The target is a DinI family protein from the Pasteurellaceae, or possibly one domain of it. Its binding site combines helical residues, including K23, I27, E30, K31 and F73 to D75, with loop residues from S76 to Y82.

Target sequence: MMQQSIDLALLKPQSIKEPQFLKAIAIVEEKLKQEYPNAIVRVRQSPSMSGLSVFGFGKNGRKEIEFFLENLFNDSYLFDEY

The binder is an antibody Fv, with its heavy and light chains each numbered sequentially.

Starting design: VH: QVQLQQSDAELVKPGASVKISCKASGYDITESRIHWVKQKPEQGLEWIGYINPENGFTKYNEKFKGKATLTADKSSSTAYMQLNSLTSEDSAVYFCKMTDPGYWGQGTTLTVSS VL: DIVMTQSQKFMSTSLGNRVSVTCKASQNVDFLLAWFQQKPGQSPKTLIYSAEDRNSGVPDRFTGSGSGTDFTLTINNVQSEDLAEYFCQQQDRAPFTFGGGTKLEIK

Backbone model:
């Protein structure tokens, strides 16, 4: 069985300060690890563009992870400006 | 100076509807979600929902689905909450707030009286 | 829904004392917890966000601590203007629920 992995690169919005953004992406990584405990999860800042790489979850796995992330962002204060 | 200015107090009869406004000044309303909060005397605060003024996306507390409708007008930097089918249980002070800490509206008192 | 419990509804203290207001979440909310102050007849003001970060203009005698499920707002050197009700709110996942509040009285 292939090892499951999630690699999420996030571009920092101009409206959020970098220390706050780094705290937010650490929470995203923690929440992904909680939801997908058998996956290797990495969430990192990207200097150029956002991107999601998903491996080992099967045909619909990417869409399910995208839906989880969309709900996470809509249901929390993670990337709100301070 | 960022300021959220809410519309004046309302006295209405049961069954009516009301639309409370929340106008932002000194800030681009599209850079923050606008939340609405209910406060009754002797009771705590309840989160009603938010609107993202940039794209119109809304999220509601299930308790308030069907009761409250959130809208926003980017051009006037104003968010709105409409409350329908009013009863005495809707009598409260209603606040708008930005997700950015430190900015709450002054509150709008709604009294529903027969 | 995540239930936020402030077990102390009322607290009374004297000027200059240290008081602690507690807030307990029914589920892990990480550090996505805010504290608000509401003085009589006024709208709430944000004191603390992200569990321990003071909002602009908030005196450093207000400190927040905790993570996960157990959170504390500590007020050092209590002043007469601290007469207010204090609420916590979890901001981790909607619905963003508030604690029931703690009213602080100054003798």
């Amino acid at each position: 069985m292939m090892q499951q992995s999630i690699d999420l690169a996030l571009l920092k919005p101009q409206s959020i300060k970098e220390p706050q953004f780094l705290k937010a992406i650490a929470i995203v990584e923690e929440k992904l690890k909680q939801e997908y405990p058998n996956a290797i999860v990495r969430v990192r800042q990207s200097p150029s563009m956002s991107g999601l790489s998903v491996f080992g979850f099967g045909k619909n796995g990417r869409k399910e992870i995208e839906f989880f992330l969309e709900n996470l962002f809509n249901d929390s204060y993670l990337f709100d400006e301070y | 100076q960022v300021q959220l200015q809410q519309s004046d107090a309302e006295l209405v009869k049961p069954g009516a509807s009301v639309k409370i406004s929340c106008k932002a000044s000194g800030y681009d309303i599209t850079e923050s979600r606008i939340h609405w909060v209910k406060q009754k005397p002797e009771q705590g605060l309840e989160w009603i929902g938010y609107i993202n003024p940039e794209n119109g996306f809304t999220k509601y507390n299930e308790k308030f689905k069907g009761k409250a409708t959130l809208t926003a007008d980017k051009s006037s930097s104003t968010a709105y909450m409409q409350l329908n089918s009013l009863t005495s249980e809707d009598s409260a002070v209603y606040f708008c707030k930005m997700t950015d800490p430190g900015y709450w509206g002054q509150g709008t008192t709604l009294t529903v009286s027969s | 829904d995540i239930v936020m419990t402030q077990s102390q509804k009322f607290m009374s203290t004297s000027l200059g004392n240290r008081v602690s207001v507690t807030c307990k979440a029914s589920q892990n909310v990480d550090f996505l917890l805010a504290w608000f102050q509401q003085k009589p007849g006024q709208s709430p003001k944000t004191l603390i966000y992200s569990a321990e970060d003071r909002n602009s203009g908030v005196p450093d005698r207000f400190t927040g601590s905790g993570s996960g499920t157990d959170f504390t707002l500590t007020i050092n050197n209590v002043q007469s203007e601290d007469l207010a009700e204090y609420f916590c709110q979890q901001q981790d996942r909607a619905p963003f629920t508030f604690g029931g509040g703690t009213k602080l009285e100054i003798k």

Every structure and outcome here is a computational prediction, and none comes from an assay.

## Heavy K59Y and light F96R

Do heavy K59Y and light F96R enhance affinity, reduce it or leave it alone? They are predicted to reduce it. Heavy K59 forms a salt bridge with the target's D75, while light F96, in CDR-L3, rests against the target's D75, S76 and Y77. The mutant has no reliable pose. Losing the charge pair or crowding a new charge into the interface could each be responsible.

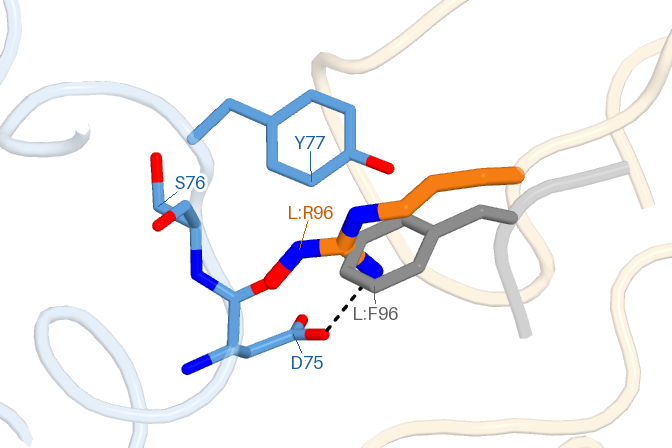
Light F96R beside target D75, S76 and Y77, with the old side chain gray, the new one orange and target residues blue. Throughout, dashed lines are the polar contacts of just the one model drawn; the text follows the consensus of the predictions, so the two can differ.

## Heavy F57E and light S50I

How does a mutant with heavy F57E and light S50I compare with the starting design? It probably underperforms it. Heavy F57, in CDR-H2, lies against the target's N74, and light S50 only grazes the target's Q20, K23 and Y82. Glutamate trades an aromatic face for a negative charge near an acidic stretch, and isoleucine adds bulk. With no dependable pose, either remains suspect.

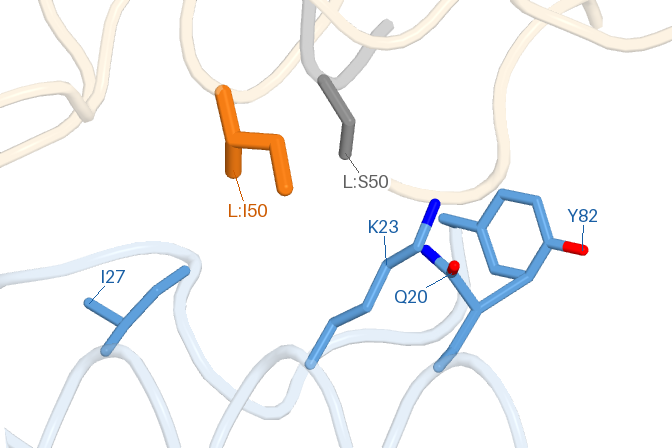
Light S50I with target Q20, K23, I27 and Y82.

## Light Y49W and F96M

How do light Y49W and F96M alter the interaction? The modelled interaction is diminished. Light Y49, a framework residue, touches the target's Y82, and tryptophan would need more room there. Methionine keeps light 96 hydrophobic but gives up the flat ring against target D75 to Y77. The mutant cannot be placed with confidence, so these are only possible explanations.

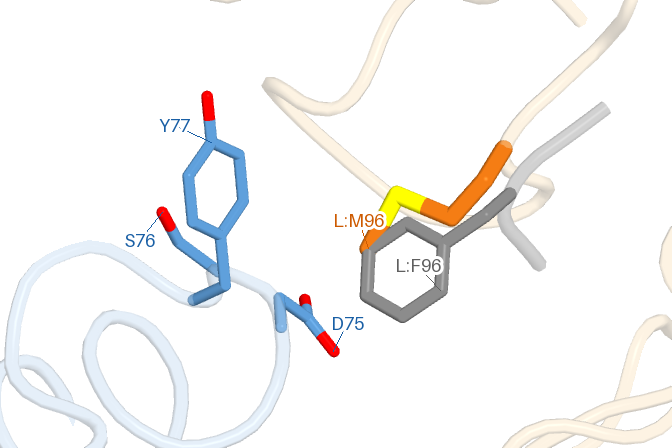
Light F96M with target D75, S76 and Y77.

## Heavy R33Q and D100N

Do heavy R33Q and D100N improve binding? No, they are predicted to make it worse, and no clear pose emerges. Heavy D100 sits close to the target's E81, so removing its charge looks reasonable. But heavy R33, in CDR-H1, forms a salt bridge with target D80 and hydrogen bonds to the backbone of N74 and S76. Losing the arginine may outweigh any relief of repulsion.

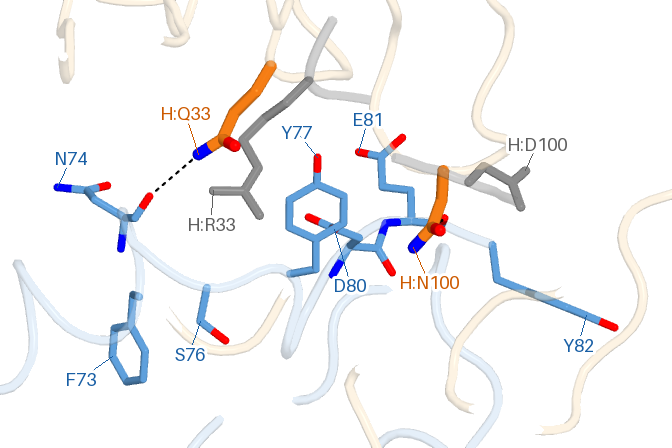
Heavy R33Q and D100N with target residues including N74, S76, D80 and E81.

## Heavy Y50I

Is heavy Y50I enhancing, reducing or neutral for affinity? It is computed to be affinity-reducing. This CDR-H2 tyrosine leans on the target's N74 and hydrogen bonds to its backbone. Isoleucine has neither the ring nor the hydroxyl, which plausibly explains why the mutant finds no settled pose.

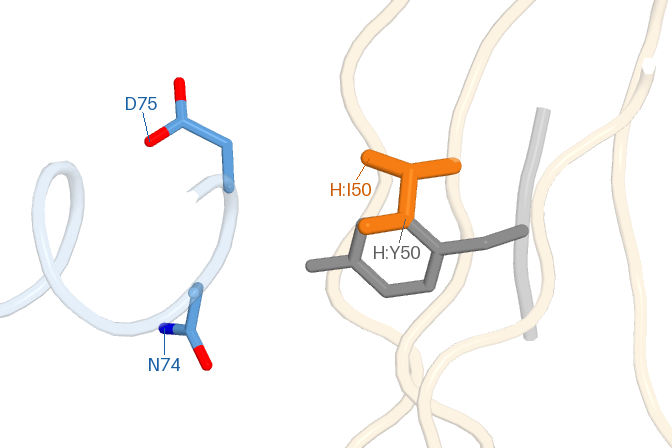
Heavy Y50I with target N74 and D75.

## Light F31L and A94F

How do light F31L and A94F fare against the best design so far, still the starting one? They probably underperform it. Light F31 covers the target's K23 and I27, and light A94 makes a backbone-to-backbone hydrogen bond with target D75. Leucine offers the helix less surface, while phenylalanine might push the paired backbones apart. The pose is too uncertain to tell which matters.

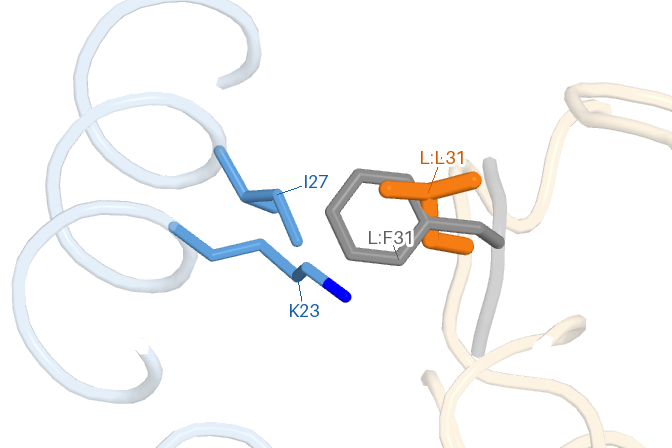
Light F31L with target K23 and I27.

## Heavy D100G and light L32W

What do heavy D100G and light L32W do to the interaction? They are expected to diminish it, and the mutant lacks a trustworthy pose. Glycine removes the like charge beside target E81, but also removes packing and may loosen CDR-H3. Light L32 meets the target's L78 in a hydrophobic contact that may have no room for tryptophan.

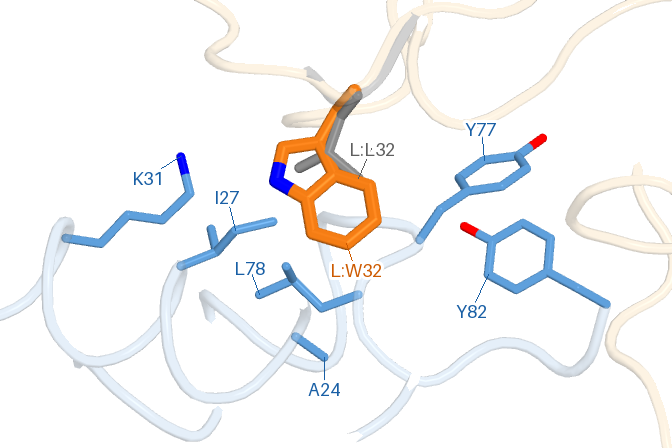
Light L32W, laid onto the earlier design's pose, with target residues including I27, Y77 and L78.

## Heavy Y50M

Does heavy Y50M improve binding? No, predicted binding is worse, again without a reliable pose. Methionine is longer and more flexible than isoleucine, yet it cannot replace tyrosine's hydrogen bond to the backbone of target N74 either. Together, these single mutations suggest that hydrophobic bulk is not enough here.

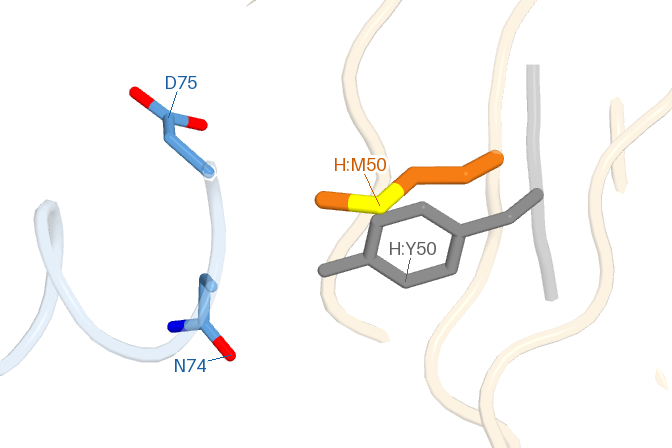
Heavy Y50M with target N74 and D75.

## Light S50E and F96Y

Where do light S50E and F96Y fall: enhancing, reducing or neutral? The prediction is affinity-reducing, with no convincing pose. Glutamate might have paired with the target's K23, and tyrosine adds only a hydroxyl to the ring against target D75 to Y77. Every replacement of light F96 has now lost ground, hinting at a close fit, though each came with another mutation.

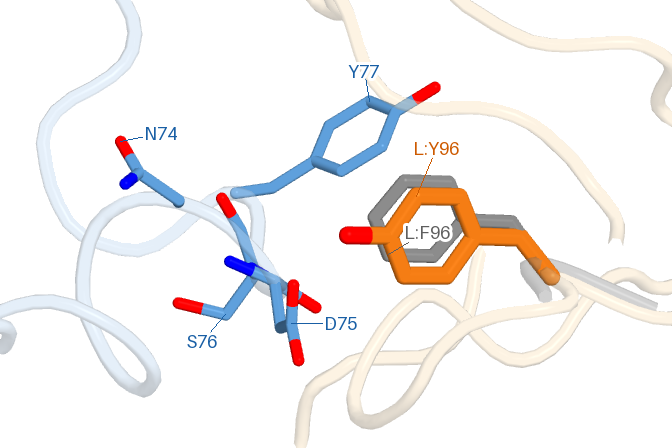
Light F96Y, laid onto the earlier design's pose, with target N74, D75, S76 and Y77.

## Light D30Y

How does light D30Y compare with the best design so far? It probably outperforms it. The CDR-L1 aspartate forms a salt bridge with the target's K31, but also sits near the like-charged E30. Tyrosine instead lies across target I27, E30 and K31. Removing the repulsion and covering more of the helix seem to repay the lost salt bridge. This mutation is carried forward.

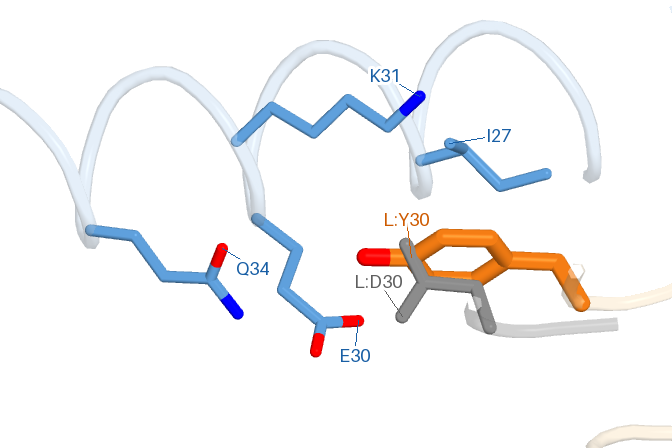
Light D30Y with target I27, E30, K31 and Q34.

## Heavy R33Y

How does heavy R33Y change the interaction? The predicted interaction is greatly diminished. In the best design so far, heavy R33 hydrogen bonds to the backbone of target F73 and S76 and forms a salt bridge with D80. Tyrosine has no positive charge and cannot match arginine's spread of hydrogen-bond donors, which likely explains the loss of a dependable pose.

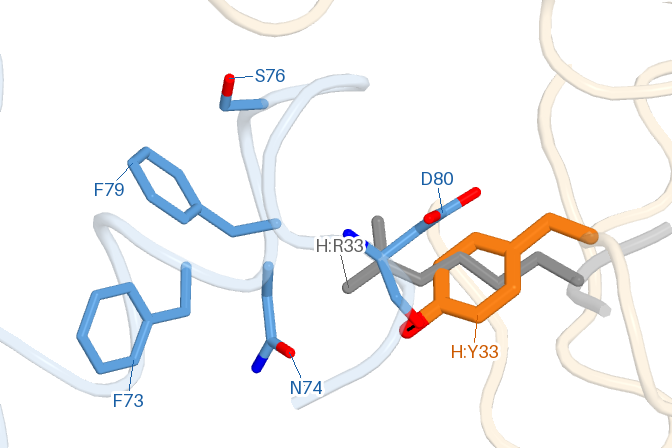
Heavy R33Y with target residues including F73, S76 and D80.

## Heavy R33H

Does heavy R33H improve binding? No, it is predicted to make binding far worse, and the pose is again uncertain. Histidine can donate hydrogen bonds, but it is shorter and mostly uncharged at neutral pH. Like glutamine and tyrosine, it seems unable to engage target D80 and the nearby backbone together.

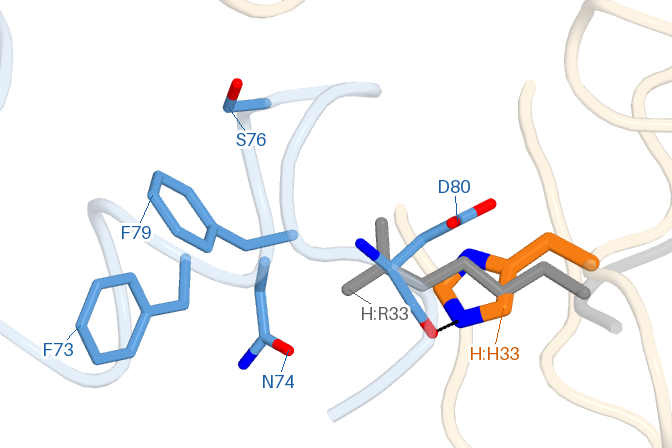
Heavy R33H with target residues including F73, S76 and D80.

## Heavy T99S and light F31Y

Do heavy T99S and light F31Y raise affinity, lower it or make no difference? They are predicted to raise it. Heavy T99, in CDR-H3, touches the target's Y77 and D80. Serine gives up the Y77 contact but adds a hydrogen bond to D80. Light Y31 keeps an aromatic ring on target K23 and I27. The new bond may help, but neither mutation is tested alone, and both are kept.

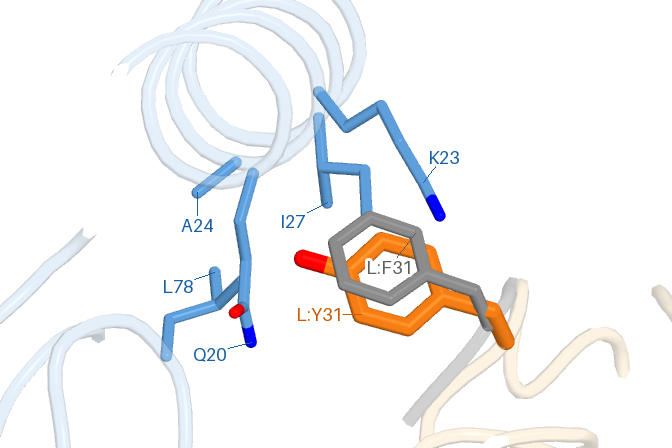
Light F31Y with target residues including K23 and I27.

## Light Y30M and Y49L

How do light Y30M and Y49L measure up to the best design so far? They probably underperform it by a wide margin. Methionine still touches target I27, E30 and K31. Light Y49 by now has no steady target contact, and neither does leucine. Light Y31 even gains a hydrogen bond to the target's K23 backbone, and light L32 reaches I27. The contacts do not explain this result, and both mutations are dropped.

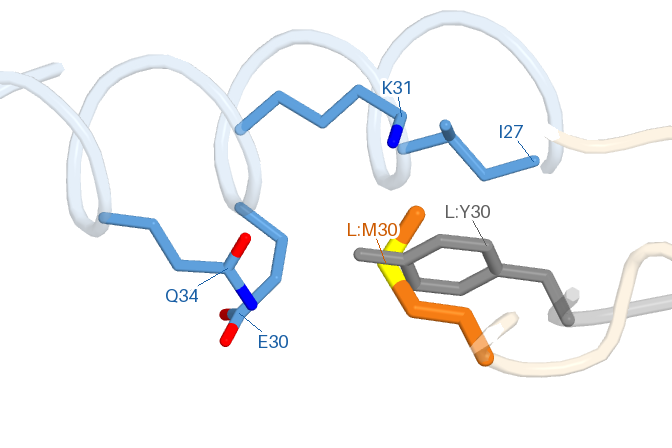
Light Y30M with target I27, E30, K31 and Q34.

## Light Y49N and R93N

What becomes of the interaction with light Y49N and R93N? It is enhanced in the prediction. Asparagine at light 49 restores a contact with the target's Y82, while light 93 only brushes target D75, before and after. Heavy R33 also loses its hydrogen bond to the target's F73 backbone. The regained contact may contribute, but the two mutations cannot be separated, and both are kept.

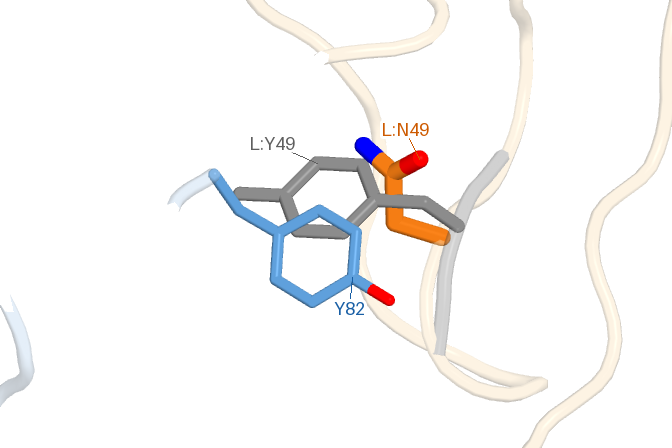
Light Y49N with target Y82.

## The design as a whole

The best design overall carries heavy T99S and light D30Y, F31Y, Y49N and R93N. It is predicted to bind far better than the starting design, with moderate confidence in its interface. Heavy S99's bond to target D80 is not among its steady contacts, which calls for caution about that explanation.

Best design: VH: QVQLQQSDAELVKPGASVKISCKASGYDITESRIHWVKQKPEQGLEWIGYINPENGFTKYNEKFKGKATLTADKSSSTAYMQLNSLTSEDSAVYFCKMSDPGYWGQGTTLTVSS VL: DIVMTQSQKFMSTSLGNRVSVTCKASQNVYYLLAWFQQKPGQSPKTLINSAEDRNSGVPDRFTGSGSGTDFTLTINNVQSEDLAEYFCQQQDNAPFTFGGGTKLEIK

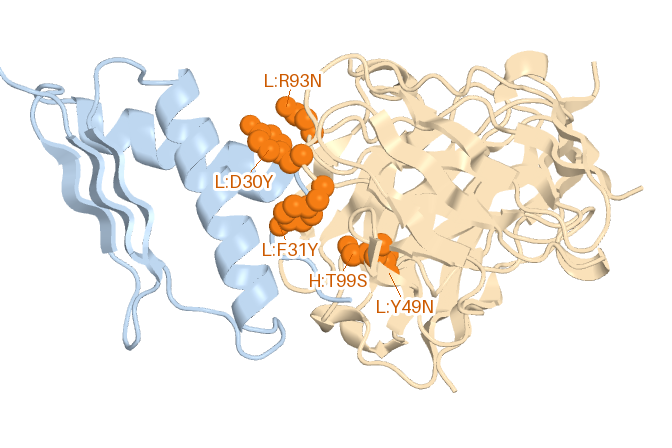
The whole final complex, with the target pale blue, the binder pale orange and side chains that differ from the start as orange spheres.

So what does this target want? Around its residues 74 to 80, the predictions favor arginine at heavy 33 for D80 and the neighboring backbone, and tyrosine at heavy 50 for the N74 backbone. With less direct evidence, they favor keeping heavy F57 against N74, heavy K59 and a small light A94 at D75, and light F96 across D75 to Y77. Heavy H35 and K97 and light L32 and Q91 surround the target's Y77.

Along the target's helix from K23 to K31, the predictions favor aromatic rings at light 30 and 31, with light D92 supplying a salt bridge to K31. A small polar asparagine at light 49 appears to suit target Y82. They argue against replacing heavy R33 or Y50 and against an acid at light 30 beside target E30, and more tentatively against added bulk at light 32 or 94.